Interviewer: How does a small protein grip a surface where exposed hydrocarbon lies among acidic and basic side chains? That is the problem posed by this site on regulatory protein RecX from Porphyromonas.

The target sequence is: MTPENLYRKVSSYCSSAERCPAEVAQWLWRHGIDAEDHSFIIEKLKADNFINEERFIHAFASDKLRFSGWGPFKIKQELLQRDLPEAAVERIVREVMDEEDAPRLLREMLTKKLLSLNDPTPDEIQRKVITWAMNRGFDLDEILSILKEF

The starting minibinder is: MTEEEKFRIMYILIQLIWIVKYIRNKRRRNGEDTEEAEEILAFLRASLRLAVGIMIEEDPDIFDEESLEELEEIMYDDNDDEIYRRR

This is the structural model for those sequences.
Amino acid sequence: MTPENLYRKVSSYCSSAERCPAEVAQWLWRHGIDAEDHSFIIEKLKADNFINEERFIHAFASDKLRFSGWGPFKIKQELLQRDLPEAAVERIVREVMDEEDAPRLLREMLTKKLLSLNDPTPDEIQRKVITWAMNRGFDLDEILSILKEF
Amino acid sequence: MTEEEKFRIMYILIQLIWIVKYIRNKRRRNGEDTEEAEEILAFLRASLRLAVGIMIEEDPDIFDEESLEELEEIMYDDNDDEIYRRR
């Protein structure tokens, strides 16, 4: 494969969705590209704006909050496993939580979970709802605060 | 121990497992020794399994199926290279 043909293919891959450097590295590896060449190609894709780490973090956080119901802690841990900059992950996940009104979304999710419970007692409600939301990466103090309103 | 204290312990263990897993994975990527992080991770996972087991014994219905599947991933799953899968 020629260098120009390779770059066209990998840039097309990056155009189909937001990609992080780790995803591009794995794509390159699957296409037989030696690890020595990954950094050069990835930096060129960044320079040409086919990939952008902060754009990826924002898109990932927004998507997981809105469509998967993940809380900020789980989102941050999954992003950090992708070798993304810790400071950018922390800042942008916080920005997304504010932009999407995450407290309102959490309240809506907890309400929906409560309504799905059949014949719940106050203690049973708290235990099952707390566990469910906590495992999705929401803050325990925030969960407890919202539940006190019910 | 109150119910809130039990949840806080479980919450702390989960957060610690995620943090230590991140540290272990970063060291592995850098070619650095991971033995200490692996030992801490195993200890934290065993501690979480104990805490979860105690909670289930007290209330067998405390975790719904979705929550139990997620906890099992945290307690047992060591799939570090799943950065290309979305959940």
């Amino acid at each position: 494969m020629t260098p120009e043909n390779l770059y066209r293919k990998v840039s097309s891959y990056c155009s189909s969705a937001e990609r992080c450097p780790a995803e591009v590295a794995q794509w390159l590896w699957r296409h037989g590209i030696d690890a020595e060449d990954h950094s050069f190609i990835i930096e060129k894709l960044k320079a040409d704006n086919f990939i952008n780490e902060e754009r990826f973090i924002h898109a990932f956080a927004s998507d997981k909050l809105r469509f998967s119901g993940w809380g900020p802690f789980k989102i941050k841990q999954e992003l950090l496993q992708r070798d993304l900059p810790e400071a950018a992950v922390e800042r942008i996940v916080r920005e997304v939580m504010d932009e999407e009104d995450a407290p309102r979304l959490l309240r809506e999710m907890l309400t929906k979970k409560l309504l799905s419970l059949n014949d719940p007692t106050p203690d049973e409600i708290q235990r099952k709802v707390i566990t469910w939301a906590m495992n999705r990466g929401f803050d325990l103090d925030e969960i407890l605060s919202i539940l006190k309103e019910f | 121990m109150t119910e809130e204290e039990k949840f806080r312990i479980m919450y702390i263990l989960i957060q610690l497992i995620w943090i230590v897993k991140y540290i272990r994975n970063k060291r592995r990527r850098n070619g650095e020794d991971t033995e200490e992080a692996e030992e801490i991770l195993a200890f934290l996972r065993a501690s979480l399994r104990l805490a979860v087991g105690i909670m289930i014994e007290e209330d067998p219905d405390i975790f719904d199926e979705e929550s139990l599947e997620e906890l099992e991933e945290i307690m047992y799953d060591d799939n570090d290279d799943e950065i290309y899968r979305r959940r």

Designer: Every structure and binding verdict here comes from computation rather than experiment. Edited residues belong to the binder, and the partners they touch belong to the target. Each trial starts from the best design so far, the baseline.

Interviewer: Ile19 in helix 1 grazes Gln77, while loop residues Asp59 and Ile62 meet Arg127, through a salt bridge and packing respectively. Is I19Y+D59N+I62T deleterious to binding?

Designer: No, it is predicted to be neutral, so the baseline stays. Tyr19 has no lasting partner, and Asn59 and Thr62 rest against Arg127. The salt bridge appears dispensable.

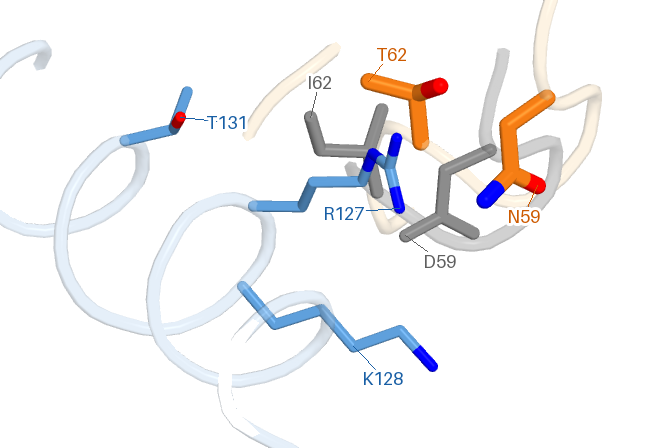
I62T and D59N are shown by target Arg127, Lys128 and Thr131, with old side chains gray, new ones orange and target residues blue. These views use one predicted model apiece and draw its polar contacts as dashes; the description keeps to bonds found in a majority of the models.

Interviewer: Met10 in helix 1 brushes Met134, Ile83 in helix 4 contacts Ala22 and Arg82, and loop Arg86 has no regular partner. How would you describe the impact of M10E+I83V+R86F?

Designer: Negligible, by prediction, and nothing is kept. Glu10 lies against Met134, while Val83 and Phe86 make only glancing contacts, suggesting that Ile83's original contacts are not essential.

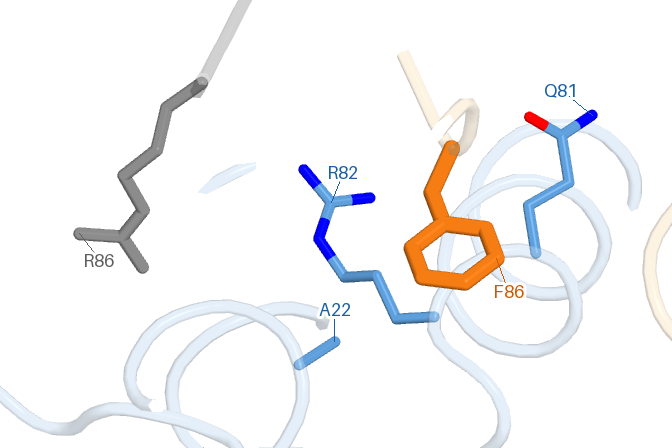
R86F appears by target Ala22, Gln81 and Arg82, with the old binder laid onto the new pose.

Interviewer: D59N+I62T+N79P+R85G revisits the pair at Arg127 and changes helix 4 Asn79 and loop Arg85, both without stable contacts. Does it damage binding?

Designer: It doesn't; predicted binding improves, and this becomes the baseline. Thr62 retains Arg127, which Asn59 only skims. Pro79 and Gly85 may alter backbone shape, but the contacts don't explain the gain.

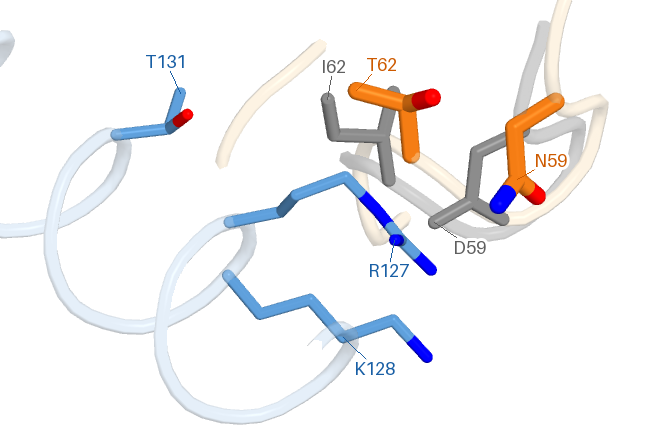
I62T and D59N are shown by target Arg127, Lys128 and Thr131.

Interviewer: In helix 1, Phe7 covers Arg127, Ile130 and Met134, and Trp18 covers Phe73, Lys74, Gln77 and Gly137. Is F7V+W18N a gain, a loss or neutral?

Designer: A predicted loss. Val7 touches Gln126 and Met134, and Asn18 keeps only Gln77. The smaller side chains probably bury less hydrophobic surface.

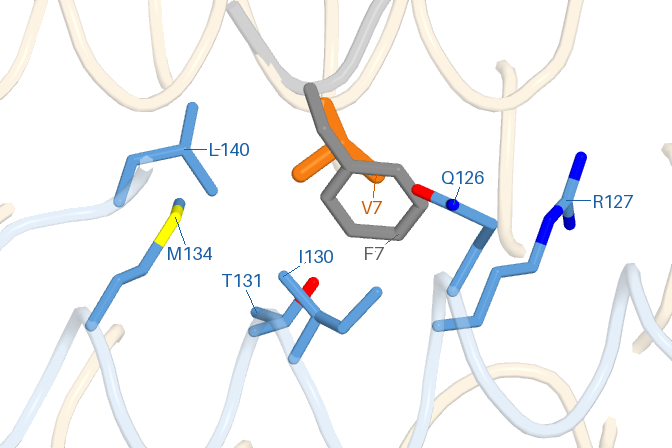
F7V is shown by target Gln126, Arg127, Ile130 and Met134.

Interviewer: F7E+Y22F+Y84F changes Phe7 again, plus helix 1 Tyr22 on Leu80 and helix 4 Tyr84 on Ala22. Is it deleterious?

Designer: Yes, in the prediction. Phe22 keeps Leu80 and adds Glu86, Phe84 leaves Ala22, and Glu7 retains only Ile130. A charge on that nonpolar patch is a plausible cause.

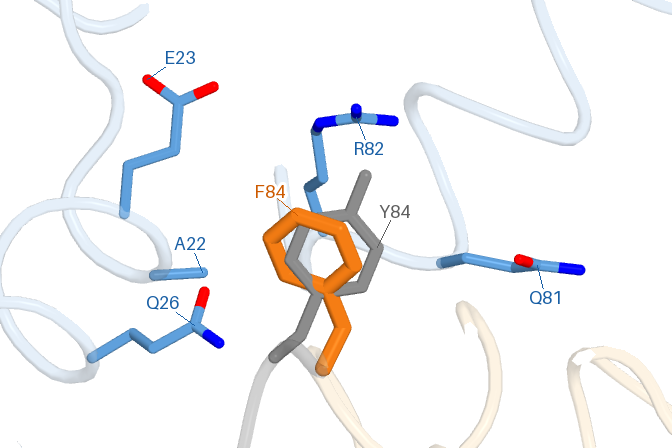
Y84F is shown by target Ala22, Gln26, Gln81 and Arg82.

Interviewer: Loop Asp61 pairs with Lys128 but sits near acidic Glu124. In helix 3, Glu66 pairs with Lys113 and Arg136, and Glu70 with Arg136. Asp81 in helix 4 lacks a partner. What is the impact of D61N+E66Q+E70F+D81A?

Designer: The computed effect is negligible, so the baseline stands. Asn61 hydrogen-bonds to Glu124 and Gln66 to Trp132, while Phe70 meets Lys74 and Asn135. Relieved repulsion and new contacts may offset the lost salt bridges.

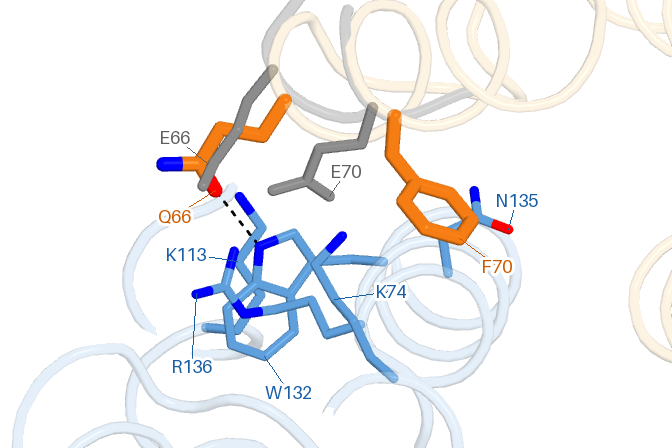
E66Q and E70F are shown by target Lys74, Lys113, Trp132, Asn135 and Arg136.

Interviewer: Tyr11 in helix 1 lies on Met134 and Leu140, Asp61 pairs with Lys128, and Ile83 now grazes Gln26. Assess whether Y11V+D61E+I83N damages binding.

Designer: It does; predicted binding suffers badly, and no reliable bound arrangement emerges. Losing the ring is a suspect, but there are no contacts to judge by.

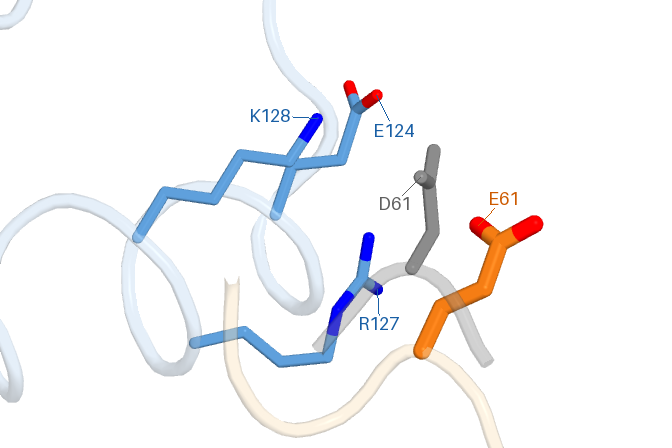
D61E is shown by target Glu124, Arg127 and Lys128.

Interviewer: Asn59 skims Arg127, helix 3 Ser67 touches Thr131 and makes a backbone hydrogen bond with Asn135, and Tyr84 meets Ala22. How do you label N59E+S67H+Y84Q?

Designer: A large predicted loss, with no trustworthy placement of the binder. Histidine might crowd the space serine occupies, though no edit is isolated.

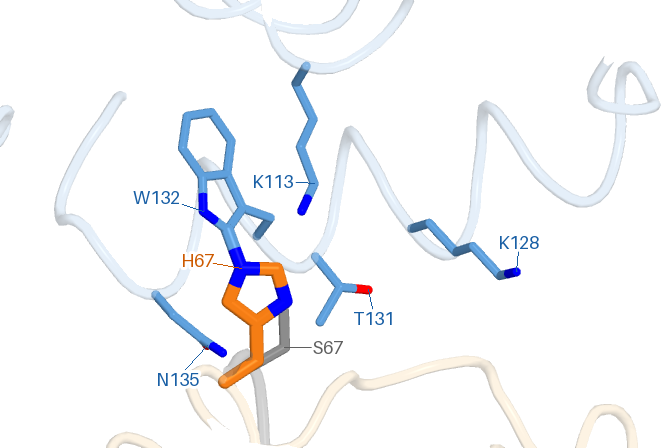
S67H is shown by target Thr131, Trp132 and Asn135.

Interviewer: Asp61 still sits by Glu124 and Lys128, and helix 3 Leu71 touches Asn135. Is D61N+L71F deleterious?

Designer: No; it is predicted to be highly advantageous, and both edits are kept. Asn61 hydrogen-bonds to Asp119 and Lys128, Phe71 spans Thr131 and Asn135, and binder Glu3 gains a salt bridge to Arg127. Less repulsion and broader packing may both contribute.

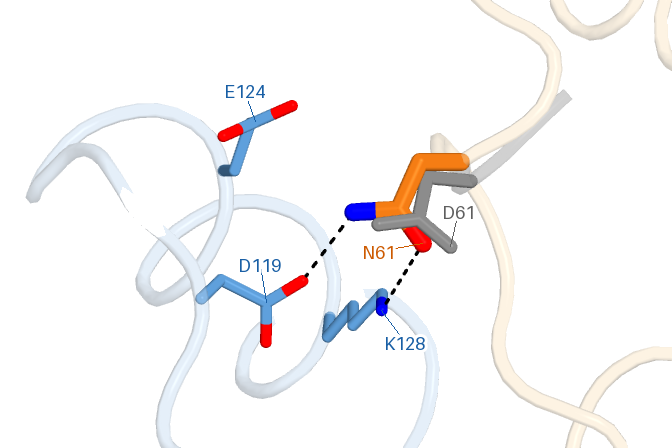
D61N is shown by target Asp119, Glu124 and Lys128.

Interviewer: Tyr11 hydrogen-bonds to Asp139 besides its packing, Glu70 meets Asn135 and Arg136, and helix 4 Asp80 has no partner. Describe the impact of Y11F+E70D+D80F.

Designer: Positive, by prediction, giving a new baseline. Phe11 nestles among Phe73, Met134, Asp139 and Leu140, Asp70 keeps both partners, and Phe80 brushes Gln26. That largely nonpolar patch may prefer a ring without a hydroxyl, though the credit cannot be divided.

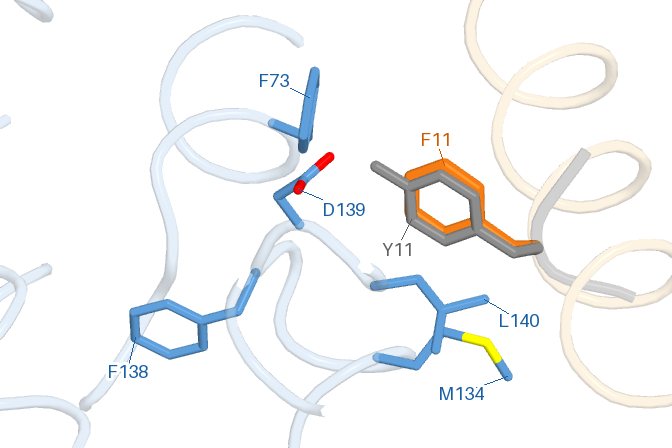
Y11F is shown by target Phe73, Met134, Asp139 and Leu140.

Interviewer: Ile19 grazes Gln77, while Phe43 and Gly53 in helix 2 make no lasting contact. Does I19Y+F43I+G53E damage binding?

Designer: It doesn't; modelled binding improves, and all three carry forward. None holds the target, so the effect is presumably indirect. Elsewhere, binder Asn61 adds a hydrogen bond to Glu124, and binder Pro79 and Ile83 reach Gln81.

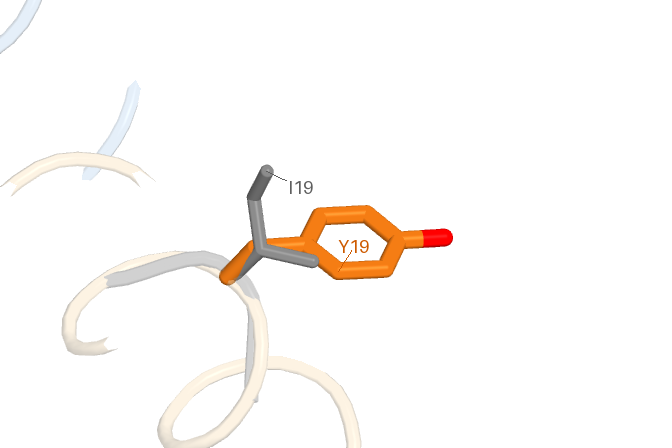
I19Y is shown with no target residue close enough to draw.

Interviewer: Phe7 covers Arg127, Ile130 and Met134, Phe71 covers Thr131 and Asn135, and Ile83 meets Gln81 and Arg82. Label F7D+F71S+I83E as gain, loss or neutral.

Designer: A large computed loss. Asp7 forms a salt bridge with Arg127, Ser71 hydrogen-bonds to Asn135, and Glu83 merely skims Gln26. These polar contacts apparently cannot replace the hydrophobic packing.

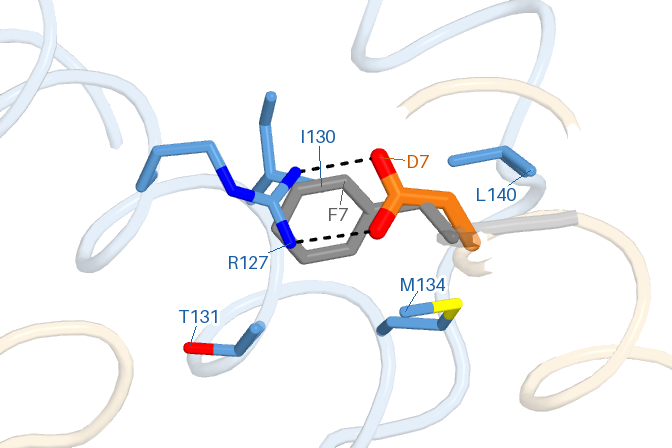
F7D is shown by target Arg127, Ile130, Met134 and Leu140.

Interviewer: F7I+N61E+E66D+I83S changes Phe7 and Ile83 again, plus Asn61, bonded to Asp119, Glu124 and Lys128, and Glu66, bonded to Lys113, Trp132 and Arg136. Is it deleterious?

Designer: Yes, severely so in the prediction. Ile7 touches only Leu140, Glu61 and Ser83 make faint contacts, and Asp66 disengages. Poorer fit, restored repulsion and shorter reach could all matter.

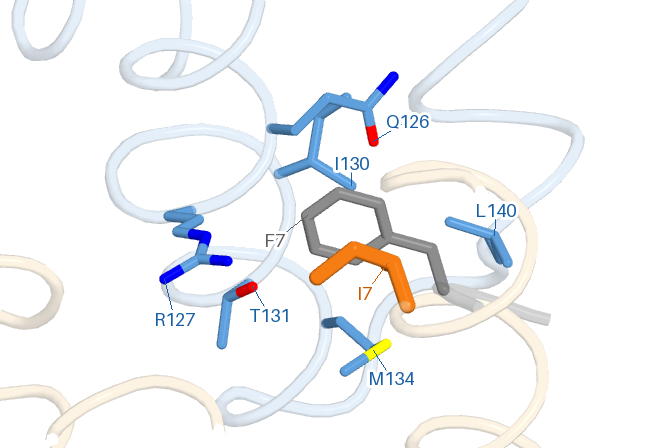
F7I is shown by target Arg127, Ile130, Met134 and Leu140.

Interviewer: Phe11 and Trp18 both contact the patch around Phe73, and loop Phe63 rests on Thr131. What is the impact of F11Y+W18L+F63H?

Designer: Strongly negative, as modelled. Tyr11 regains its hydrogen bond to Asp139 but loses Phe73, Leu18 gives up Lys74 and Gly137, and His63 only brushes Lys128. Reduced aromatic packing is the likely cost.

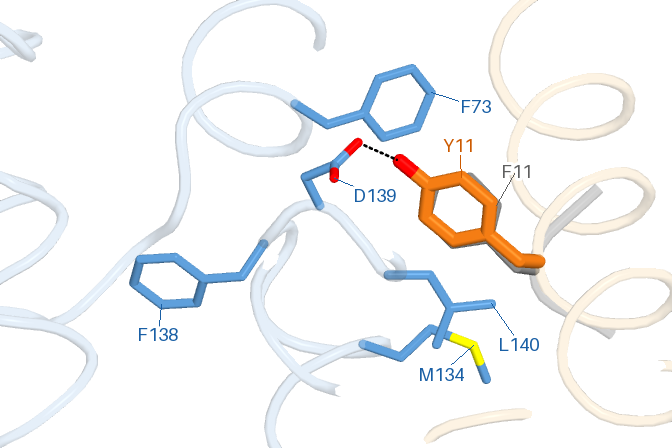
F11Y is shown by target Phe73, Met134, Asp139 and Leu140.

Interviewer: F11S+K21M+R86P replaces that same Phe11, along with helix 1 Lys21 and loop Arg86, which graze Gln81 and Trp29 respectively. Assess whether it damages binding.

Designer: It does; predicted binding suffers. Met21 and Pro86 remain peripheral, while Ser11 keeps only Met134, which points toward the missing ring.

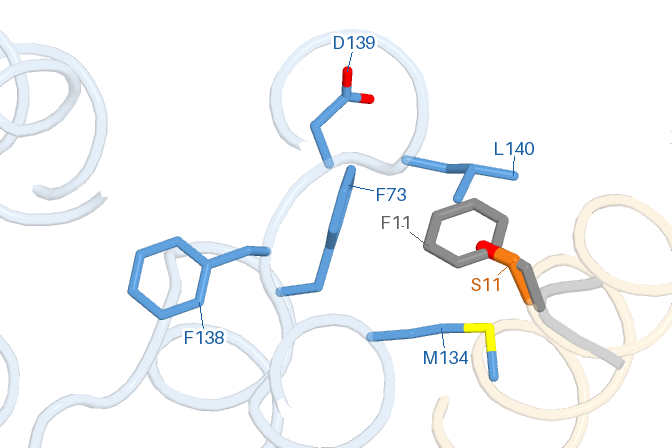
F11S is shown by target Phe73, Met134, Asp139 and Leu140.

Interviewer: In helix 1, Phe7 and Ile14 share Met134, and Arg29 pairs with Asp83. Glu66 bridges Lys113 and Arg136. How do you label F7Q+I14M+R29N+E66D?

Designer: A large predicted loss, and the binder shifts. Gln7 touches Ile130 and bonds to the backbone of Gln126, Met14 moves to Asn135, and Asn29 and Asp66 form no salt bridges. Several anchors probably weaken together.

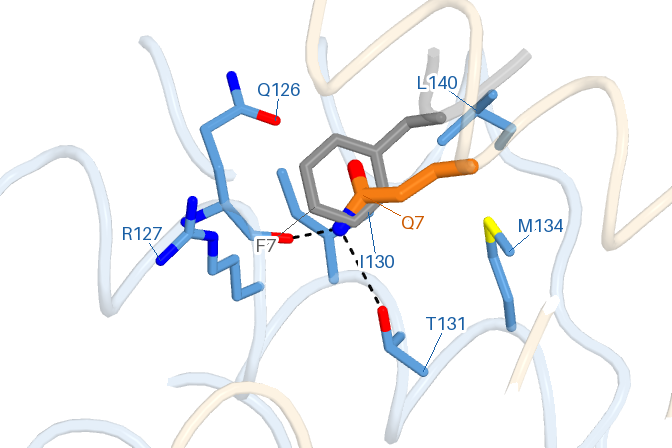
F7Q is shown by target Gln126, Arg127, Ile130 and Met134.

Interviewer: F11D+N61H+T62N+E66D alters Phe11's packing, Asn61's hydrogen bonds, Thr62's light contact with Arg127 and Lys128, and Glu66's salt bridges. Is it deleterious?

Designer: Yes, the computed drop is large. Asn62 bonds to Arg127, but Asp11 loses Phe73, His61 loses the hydrogen bonds, and Asp66 keeps only Lys113. Putting an acid against target Met134 and Leu140 is probably costly too.

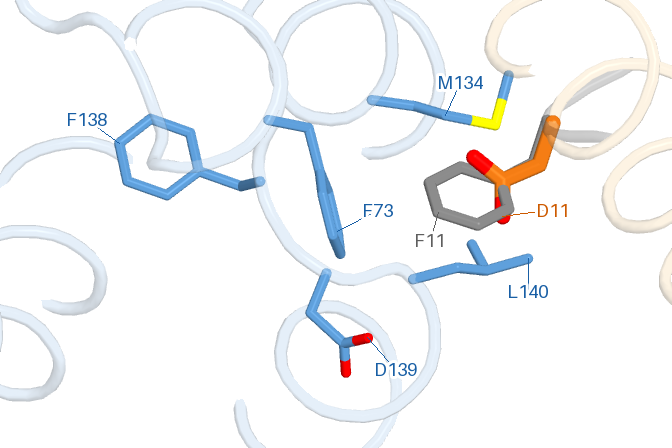
F11D is shown by target Phe73, Met134, Asp139 and Leu140.

Interviewer: Tyr84 rests on Ala22, and Gly85 skims Gln26. How would you describe Y84F+G85R?

Designer: Negative, by prediction. Phe84 adds Arg82 and Asp83, but Arg85 finds no partner, and binder Pro79 and Ile83 lose Gln81. Glycine's flexibility or tyrosine's hydroxyl may help seat this end.

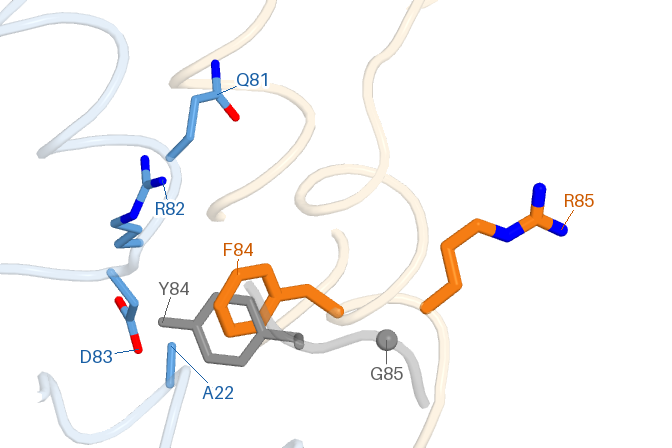
Y84F and G85R appear by target Ala22, Gln81, Arg82 and Asp83, with the old binder laid onto the new pose.

Interviewer: Phe7 covers its patch around Ile130, while its neighbor Arg8 lies on Leu140 and pairs with Asp141. Does F7T+R8H damage binding?

Designer: It does; expected binding suffers. Thr7 and His8 touch only Leu140, so the lost ring packing and salt bridge are both plausible causes.

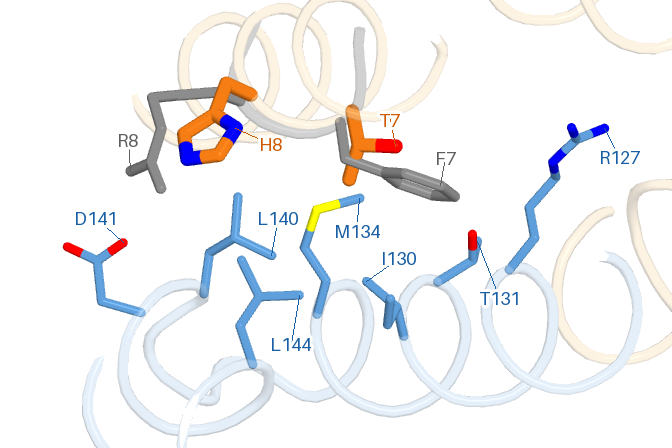
F7T and R8H are shown by target Arg127, Ile130, Met134, Leu140 and Asp141.

Interviewer: Which design is best overall?

Designer: The one carrying Y11F+I19Y+F43I+G53E+D59N+D61N+I62T+E70D+L71F+N79P+D80F+R85G. It is predicted to bind far better than the start, with a confidently modelled interface.

Its sequence is: MTEEEKFRIMFILIQLIWYVKYIRNKRRRNGEDTEEAEEILAILRASLRLAVEIMIEENPNTFDEESLEDFEEIMYDDPFDEIYGRR

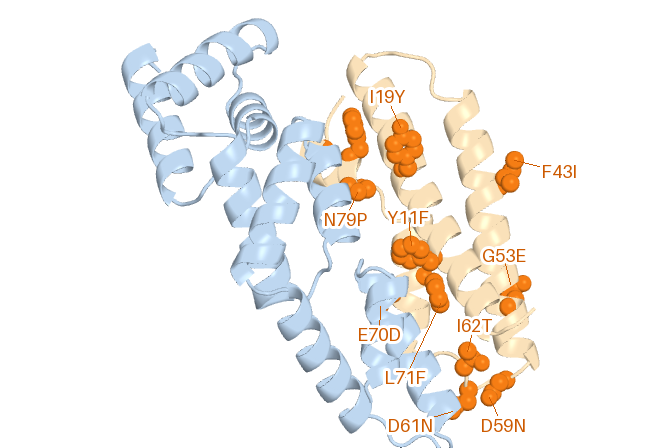
The final complex has the target in pale blue and the binder in pale orange, with side chains that differ from the start as orange spheres.

Interviewer: What does this target want from a binder?

Designer: The predictions favor an aromatic face on helix 1: Phe7 on Arg127, Ile130 and Met134, Phe11 among Phe73, Met134 and Leu140, and Trp18 across Phe73, Lys74 and Gln77. Binder Phe63 and Phe71 extend that packing around target Thr131 and Asn135.

Around it, they favor neutral Asn61 among the mixed charges of target Asp119, Glu124 and Lys128. Binder Glu66 has the length to reach both Lys113 and Arg136, and binder Arg8 and Arg29 pair with Asp141 and Asp83 respectively.

They argue against small, aliphatic or polar replacements for the helix 1 rings, even when a new polar bond forms, and against an acid at binder position 61 or a shorter one at 66. Because the edits come in groups, each of these preferences remains an inference.